Mutating a nanobody against mannose-6-phosphate isomerase

The target is a bacterial mannose-6-phosphate isomerase of the cupin superfamily: MSEAVVSPVQRVRTVPKPWGHEEIFALVEGRFCGKTLHVKAGHSLSLQYHEVKEEVIAVQSGNALVEVGPDATALTELRLGPGDSLHLPPGMVHRVTAIDDLVLLEASTTELDDVVRLEDRYGREGTSAP

The starting nanobody, numbered sequentially along its chain, is: QVQLQESGGGLEQPGGSLRLSCATSGVGITINRVGWYRQAPGKQRELVATFFRLGRTNYADFVEGRFTISRDNAKNTVYLQMNGLRPEDTAVYYCHAVAKYSGSEYYYEYWGQGTQVTVSS

The predicted pose of the binder on its target:
């Protein structure tokens, strides 16, 4: 049967966020997840790390300030523009801020609920809500 | 309240061993990770090893297999077994934990007071 051979076409899943939205264009449970994140200029994602989830982010359009490090007291600031990518291994603390309207690509493992959100003790808080 | 109690530092010869302990205490908390950092005089504090809640461990490259982090859940204690000590391992070693109170949305970082490790040159 042709349907048993060909997977059905899926609609891209959109998830609204306080900073914009994300589109989950790929999810093969236990294997990989692919997302596009649309972050409004001046907005930040939460300061966070993942215990198990491993991801790579890349800038499709716009410019990002990415804070990254082993803990919240030792963050390095990186500026990423179109074509740049950054590996975020498990345990790596990170926060993304959109310098201008930002489109990020994300490839990751499938632990979508694996988020450890940290309080920014320097008065900078993420704009993401759970 | 989360509290971290470090012990086990001291003076050792090159090639010797030490075991550092970090006892954690607190009621109604979830600990996501406990680990060790070190800071030598004039240097930035650097990660040594981390033990995550689900059992995964990470080590800095300079560890080169010489140190082992482990957890005793019955004692709420994380250990750093340090073998093959070198003079460059001389530093204050700090316990570090990421934990949250039950019902909180956010985790916080906690640091111990530090324990001195000195390896004679």
């Amino acid at each position: 049967m042709s349907e048993a051979v060909v997977s059905p076409v899926q609609r891209v899943r959109t998830v609204p966020k306080p900073w914009g939205h994300e589109e989950i264009f790929a999810l093969v449970e236990g294997r990989f997840c692919g997302k596009t994140l649309h972050v409004k200029a001046g907005h930040s994602l939460s300061l966070q790390y993942h215990e198990v989830k491993e991801e790579v982010i890349a800038v499709q359009s716009g410019n990002a300030l990415v804070e990254v490090g082993p803990d919240a007291t030792a963050l390095t600031e990186l500026r990423l523009g179109p074509g740049d990518s950054l590996h975020l291994p498990p345990g790596m603390v990170h926060r993304v801020t959109a310098i201008d309207d930002l489109v990020l690509l994300e490839a990751s493992t499938t632990e979508l609920d694996d988020v450890v959100r940290l309080e920014d003790r320097y008065g900078r808080e993420g704009t993401s809500a759970p | 309240q989360v509290q971290l109690q470090e012990s086990g530092g001291g003076l050792e010869q090159p090639g010797g061993s030490l075991r550092l302990s970090c006892a954690t205490s607190g009621v109604g908390i979830t600990i996501n990770r406990v680990g060790w950092y070190r800071q030598a005089p004039g240097k930035q504090r650097e990660l040594v090893a981390t033990f995550f809640r689900l059992g995964r461990t990470n080590y800095a490259d300079f560890v080169e297999g010489r140190f082992t982090i482990s957890r005793d859940n019955a004692k709420n204690t994380v250990y750093l077994q340090m073998n093959g000590l070198r003079p460059e391992d001389t530093a204050v070693y700090y316990c570090h934990a990421v934990a949250k109170y039950s019902g909180s949305e956010y985790y916080y970082e906690y640091w111990g007071q530090g324990t001195q490790v000195t390896v004679s040159s």

All structures and outcomes here are computed, not measured, and real binding may differ.

The binder's Arg56, in CDR2, hydrogen-bonds to the backbone of target Glu51 and rests against target Pro90. Can the Arg56Leu mutant out-bind the starting sequence? No, it is predicted to fall far short. The model finds no reliable way to dock it. Leucine is shorter and has no side-chain hydrogen-bond donor, so arginine's reach and polar tip probably matter here.

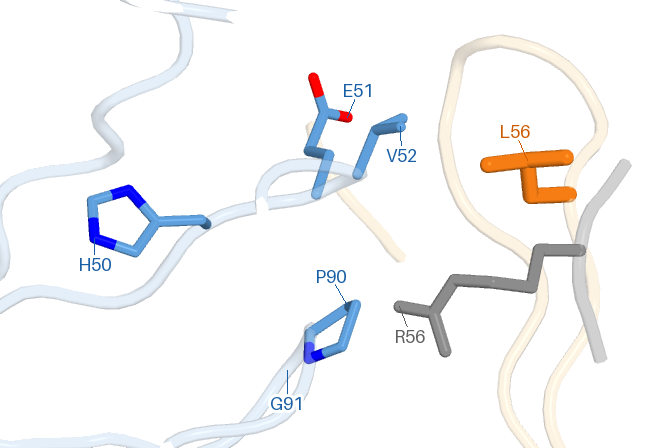
Arg56Leu near target Glu51 and Pro90, with the old side chain in gray, the new one in orange and target residues in blue. Each close-up shows one of several predicted models, with close polar atoms joined by dashes; only those that persist from model to model count as bonds in the text.

Arg53, also in the binder's CDR2, holds target Glu51 through a salt bridge and a backbone hydrogen bond, while Tyr108 in CDR3 lies against target Glu119. Should Arg53Lys and Tyr108Ser go together into affinity maturation? Yes, the pair is predicted to boost binding. Lysine keeps only the backbone bond, and serine makes no consistent contact. These losses do not explain the gain, and neither mutation can be credited alone. Both enter the parent sequence, the best design so far, on which each new mutant is built.

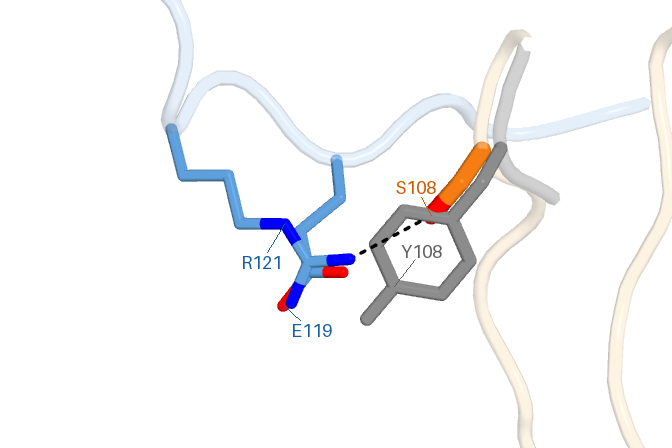
Tyr108Ser beside target Glu119 and Arg121.

The binder's Glu109, in CDR3, touches target Asp71 and Ala72 and hydrogen-bonds to the Ala72 backbone, although it shares its negative charge with Asp71. Is the Glu109Tyr mutant a weaker or stronger partner? Weaker, the model suggests. Tyrosine keeps those contacts and adds target Leu118 and Tyr122, but the binder's Arg33 loses its hydrogen bonds to the backbone of target Pro70 and Gly91. The bulky ring may shift the binder enough to cost more than it gains.

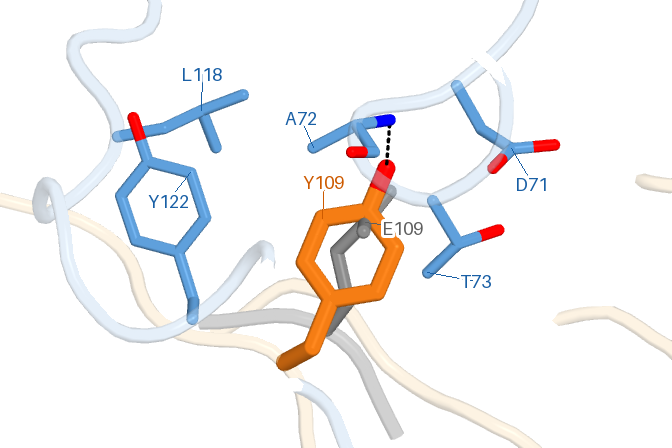
Glu109Tyr among target Asp71, Ala72, Leu118 and Tyr122.

Besides making those backbone bonds, Arg33 in CDR1 leans on target Tyr49, as does the binder's Val98 in CDR3. Does the Arg33Lys and Val98Ile mutant show enhanced affinity over the parent sequence? No, predicted affinity is greatly diminished. Both new residues touch Tyr49, and isoleucine reaches target Leu118, but the bonds to Pro70 and Gly91 vanish, and the binder's Glu109 stops packing on target Asp71 and Ala72. Lysine's single amine may be unable to replace arginine's branched tip, though isoleucine could share the blame.

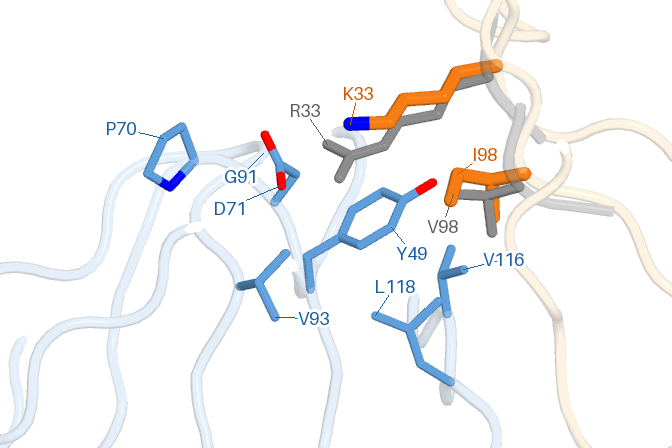
Arg33Lys and Val98Ile near target Tyr49, Pro70, Gly91 and Leu118.

The binder's Tyr107, in CDR3, covers target Val116 and pairs backbone to backbone with target Arg117 and Glu119. Does Tyr107Ser improve recognition of the target? No, modelled recognition worsens. Serine retains only the Arg117 bond, and the binder's Asn32 loses its hold on target Tyr49 and Glu51. The ring probably steadies both its own loop and nearby CDR1.

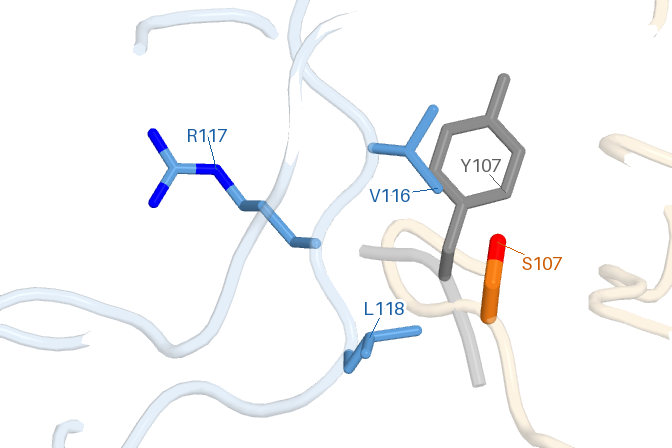
Tyr107Ser beside target Val116, Arg117 and Leu118.

In CDR2, the binder's Phe52 sits against target Tyr49, Glu51 and Gly91. Is the Phe52Tyr mutant worse at binding than the parent sequence? No, it is predicted to be better, and the mutation is kept. Tyrosine still touches Glu51 and Gly91, though not Tyr49. Its hydroxyl may suit this partly polar surface, but no new hydrogen bond appears to account for the gain.

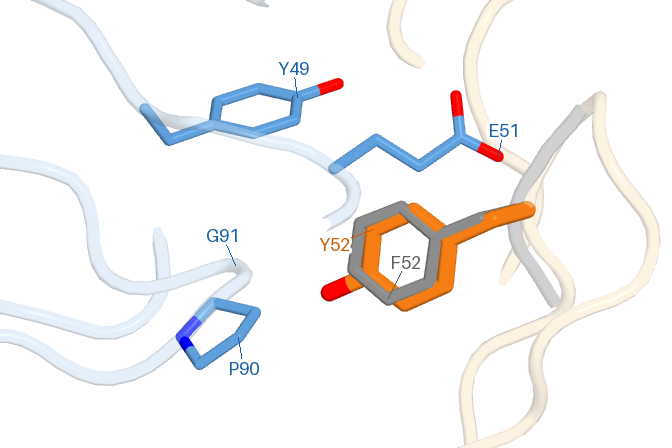
Phe52Tyr near target Tyr49, Glu51 and Gly91.

The binder's Asn32, in CDR1, hydrogen-bonds to target Tyr49 and Glu51, and its new Tyr52 packs against target Glu51 and Gly91. Can a mutant with Asn32Ala and Tyr52Asn out-bind the parent sequence? No, in the prediction it trails by a wide margin. No convincing complex emerges. Removing a hydrogen-bonding amide and an aromatic ring probably strips too much from around Glu51, but the two effects cannot be separated.

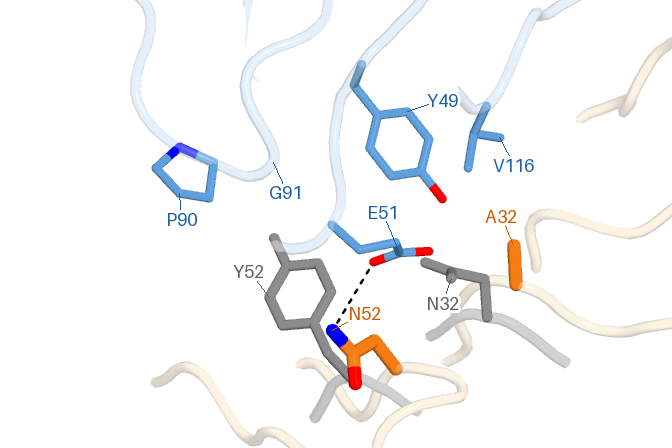
Asn32Ala and Tyr52Asn near target Tyr49, Glu51 and Gly91.

In the current parent sequence, Arg56 rests on target Pro90, and Tyr106 in CDR3 lies along target Arg117 and Glu119. Should Arg56Met and Tyr106Trp be taken into affinity maturation? No, together they are expected to undermine binding severely. Tryptophan adds contacts with target Ser46 and Leu118, and the binder's Arg45 gains a hydrogen bond to target Thr73, but methionine trades Pro90 for target Glu51. Given the earlier leucine result, losing Arg56 is the likelier cause, although tryptophan is not tested alone.

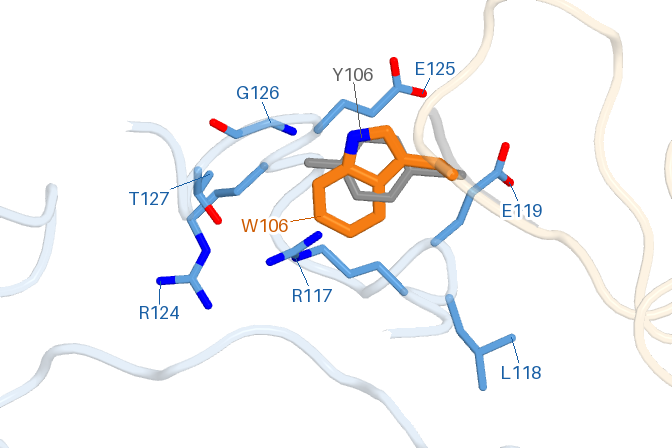
Tyr106Trp beside target Arg117, Leu118 and Glu119.

Consider the binder's Arg33 again, stretching past target Tyr49 to the backbone of Pro70 and Gly91. Is the Arg33Ile mutant a weaker or stronger partner? Much weaker, by the model's estimate. It has no dependable docked position. Isoleucine offers hydrophobic surface but cannot donate side-chain hydrogen bonds to backbone carbonyls, and this single mutation suggests that Arg33 is an anchor.

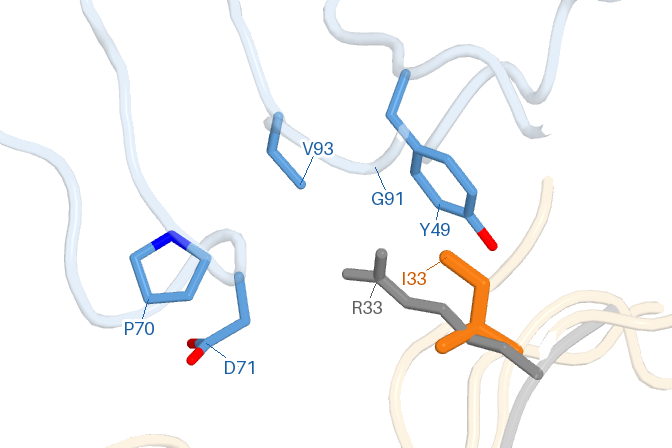
Arg33Ile, overlaid on the parent's pose, near target Tyr49, Pro70 and Gly91.

The binder's Lys53 now only grazes target Glu51. Does the Lys53Leu mutant show enhanced affinity? No, its computed affinity is sharply diminished. The model cannot place it with confidence, which so faint a contact hardly explains. Arginine and lysine both support a complex, so a positive charge near the acidic Glu51 may help even without a salt bridge.

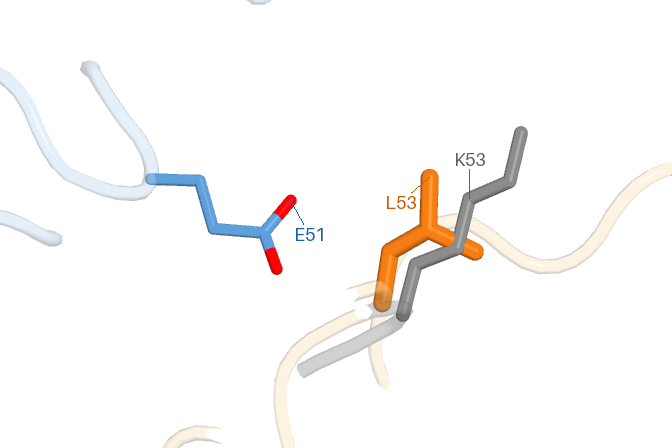
Lys53Leu, overlaid on the parent's pose, beside target Glu51.

The binder's Glu109 still contacts target Asp71 and Ala72, and its backbone now hydrogen-bonds to target Arg121. Does Glu109Asn confer improved recognition? No, predicted recognition is far poorer. Asparagine merely brushes target Ala72 and Leu118, and the hydrogen bonds are gone. As with tyrosine, removing the like charge beside Asp71 brings no net benefit, perhaps because glutamate's particular fit matters more.

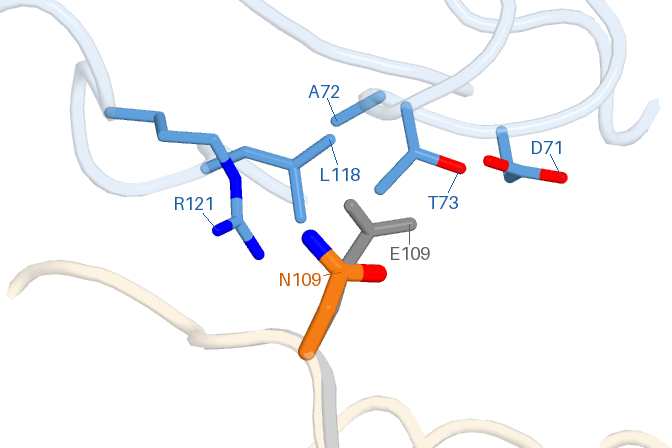
Glu109Asn among target Asp71, Ala72, Leu118 and Arg121.

The binder's Arg33 and Tyr52 both meet target Gly91, one by a hydrogen bond and the other by packing. Is the mutant with Arg33His and Tyr52Phe worse at binding than the parent sequence? Yes, it is predicted to be much worse. No trustworthy pose is found. Phenylalanine supported a complex earlier, so suspicion falls mainly on histidine, which is probably too short to reach the target backbone.

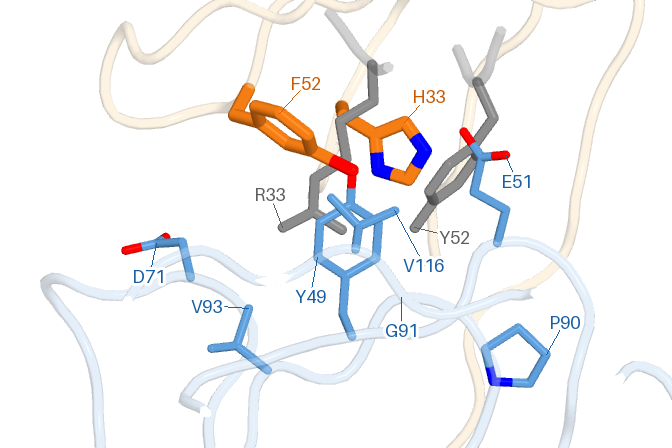
Arg33His and Tyr52Phe near target Tyr49, Glu51 and Gly91.

Now pair the binder's Arg33, bonded to target Pro70 and Gly91, with its Lys53, at the edge of target Glu51. Can the Arg33Met and Lys53Arg mutant out-bind the parent sequence? No, the model puts it far behind. Arg53 restores the salt bridge and backbone bond to Glu51, but methionine scarcely reaches target Tyr49, and the binder's Tyr52 leaves Gly91. A salt bridge at 53 apparently cannot make up for the missing bonds at 33.

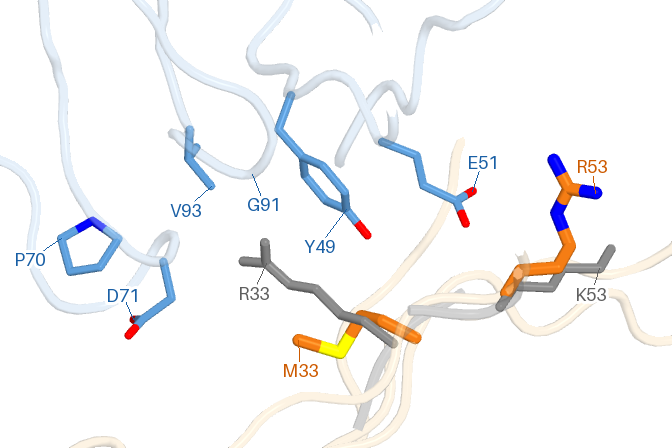
Arg33Met and Lys53Arg near target Tyr49, Glu51, Pro70 and Gly91.

The binder's Ser108 has by now found a hydrogen bond to target Glu119, while its Arg33 holds target Pro70 and Gly91. Should Arg33Ile with Ser108Arg go into affinity maturation? No, the combination is predicted to damage binding badly. Its placement on the target is uncertain. Arg33Ile did the same alone, so we learn only that Ser108Arg does not rescue it.

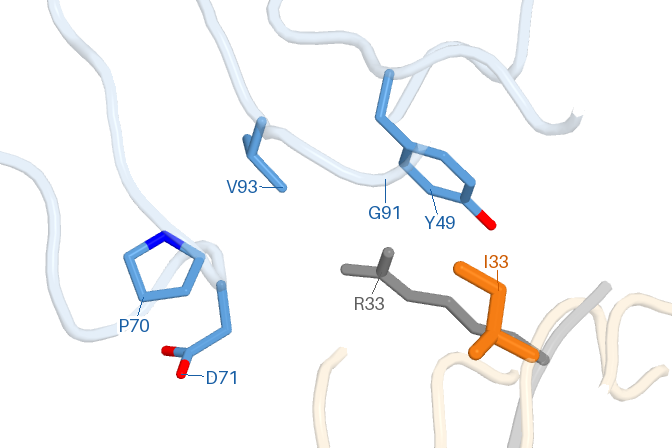
Arg33Ile near target Tyr49, Pro70 and Gly91.

What about Ser108Arg alone, replacing the binder's serine and its hydrogen bond to target Glu119: is this mutant a weaker or stronger partner? Apparently neither, as predicted binding is about the same. Arginine forms a salt bridge with Glu119, whose benefit may be offset by the cost of immobilizing a long side chain and shedding its water. The parent sequence keeps serine.

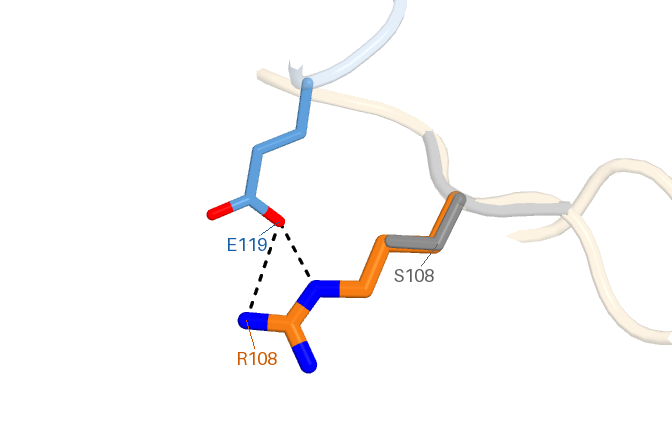
Ser108Arg beside target Glu119.

In CDR3, the binder's Tyr106 packs against target Arg117 and Glu119, and its Glu109 against target Asp71 and Ala72. Does the Tyr106Gln and Glu109Met mutant show enhanced affinity? No, modelled affinity is diminished. Glutamine touches target Leu118 and Glu119 but leaves Arg117. Methionine keeps the packing and adds target Thr73, yet the hydrogen bonds to target Ala72 and Arg121 disappear. Either loss could be responsible.

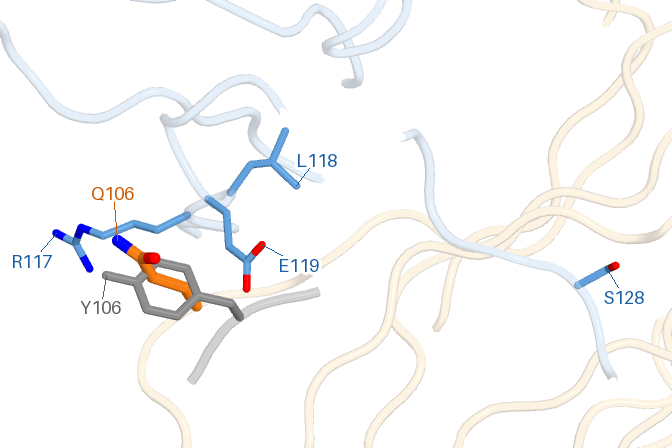
Tyr106Gln beside target Arg117, Leu118 and Glu119.

Return to the binder's Arg33, against target Tyr49, Pro70 and Gly91, and its Tyr52, against target Glu51 and Gly91. Do Arg33Ser and Tyr52His improve recognition? No, computed recognition deteriorates greatly. The model settles on no credible arrangement. Serine's short reach fits the pattern at position 33, leaving histidine's own effect unknown.

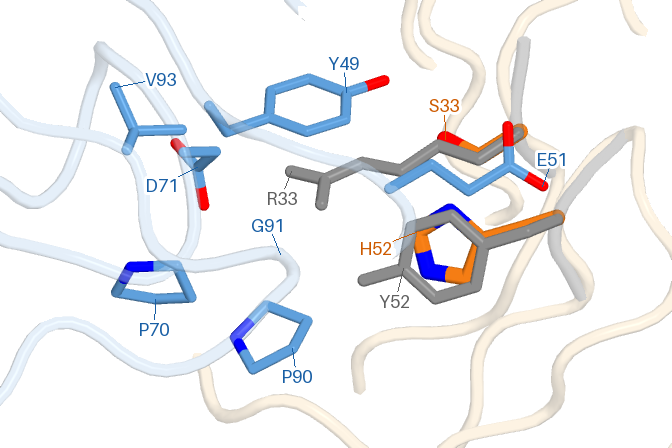
Arg33Ser and Tyr52His, overlaid on the parent's pose, near target Tyr49, Glu51, Pro70 and Gly91.

The binder's Leu54, in CDR2, touches target Glu51 and hydrogen-bonds to it through its own backbone. Is the Leu54Val mutant worse at binding than the parent sequence? No, the prediction is better, and valine is carried forward. It preserves both contacts, while the binder's Asn32 gains packing on Glu51 and its Tyr52 on target Tyr49. The smaller side chain may let these neighbours settle closer.

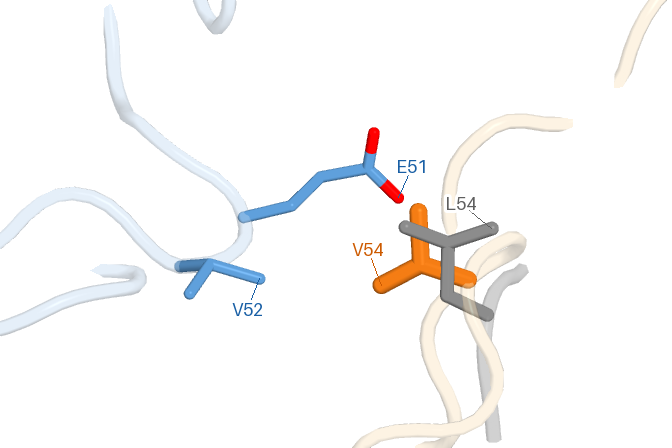
Leu54Val beside target Glu51 and Val52.

This mutant is the best overall. It carries Phe52Tyr, Arg53Lys, Leu54Val and Tyr108Ser, has a confidently modelled interface, and is predicted to bind far better than the starting nanobody.

Its sequence is: QVQLQESGGGLEQPGGSLRLSCATSGVGITINRVGWYRQAPGKQRELVATFYKVGRTNYADFVEGRFTISRDNAKNTVYLQMNGLRPEDTAVYYCHAVAKYSGSEYYSEYWGQGTQVTVSS

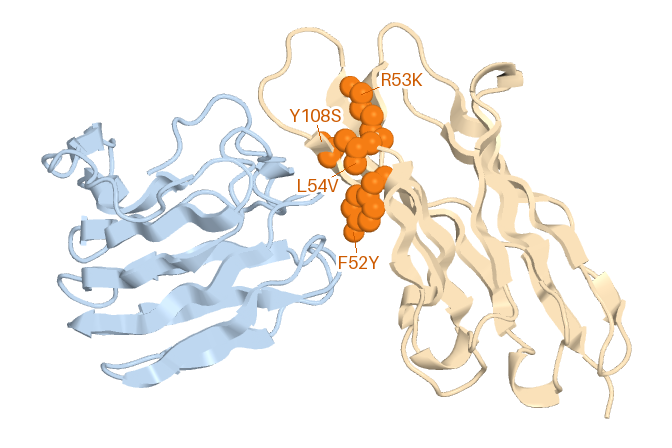
The final complex, with the target in pale blue, the binder in pale orange and side chains that differ from the start as orange spheres.

So what does this target want from a binder? The predictions most consistently favor arginine at binder position 33, lying on target Tyr49 and bonding to the backbone of Pro70 and Gly91. Every mutant lacking it fares far worse, even one with lysine. Around target Glu51, they favor tyrosine at binder position 52, a positive residue at 53, compact valine at 54 and arginine at 56, which also reaches target Pro90. The binder's Asn32 bonds to target Tyr49 and Glu51, though it is never changed alone.

In CDR3, the predictions favor Tyr107, covering target Val116 and pairing with the backbone of Arg117 and Glu119, and Glu109, despite its proximity to target Asp71. The case for the binder's Tyr106 and Val98 rests only on double mutants, and position 108 accepts serine or arginine about equally. The framework residues Tyr37 and Trp111 contact target Asp71 but remain untested.

The changes to avoid, by these predictions, are hydrophobic replacements for the basic residues at binder positions 33, 53 and 56, loss of the ring at 107, and swapping out Glu109 merely to remove a like charge. Extra contacts or an added salt bridge do not guarantee better predicted binding, and the model favors modest adjustments that leave the anchoring hydrogen bonds in place.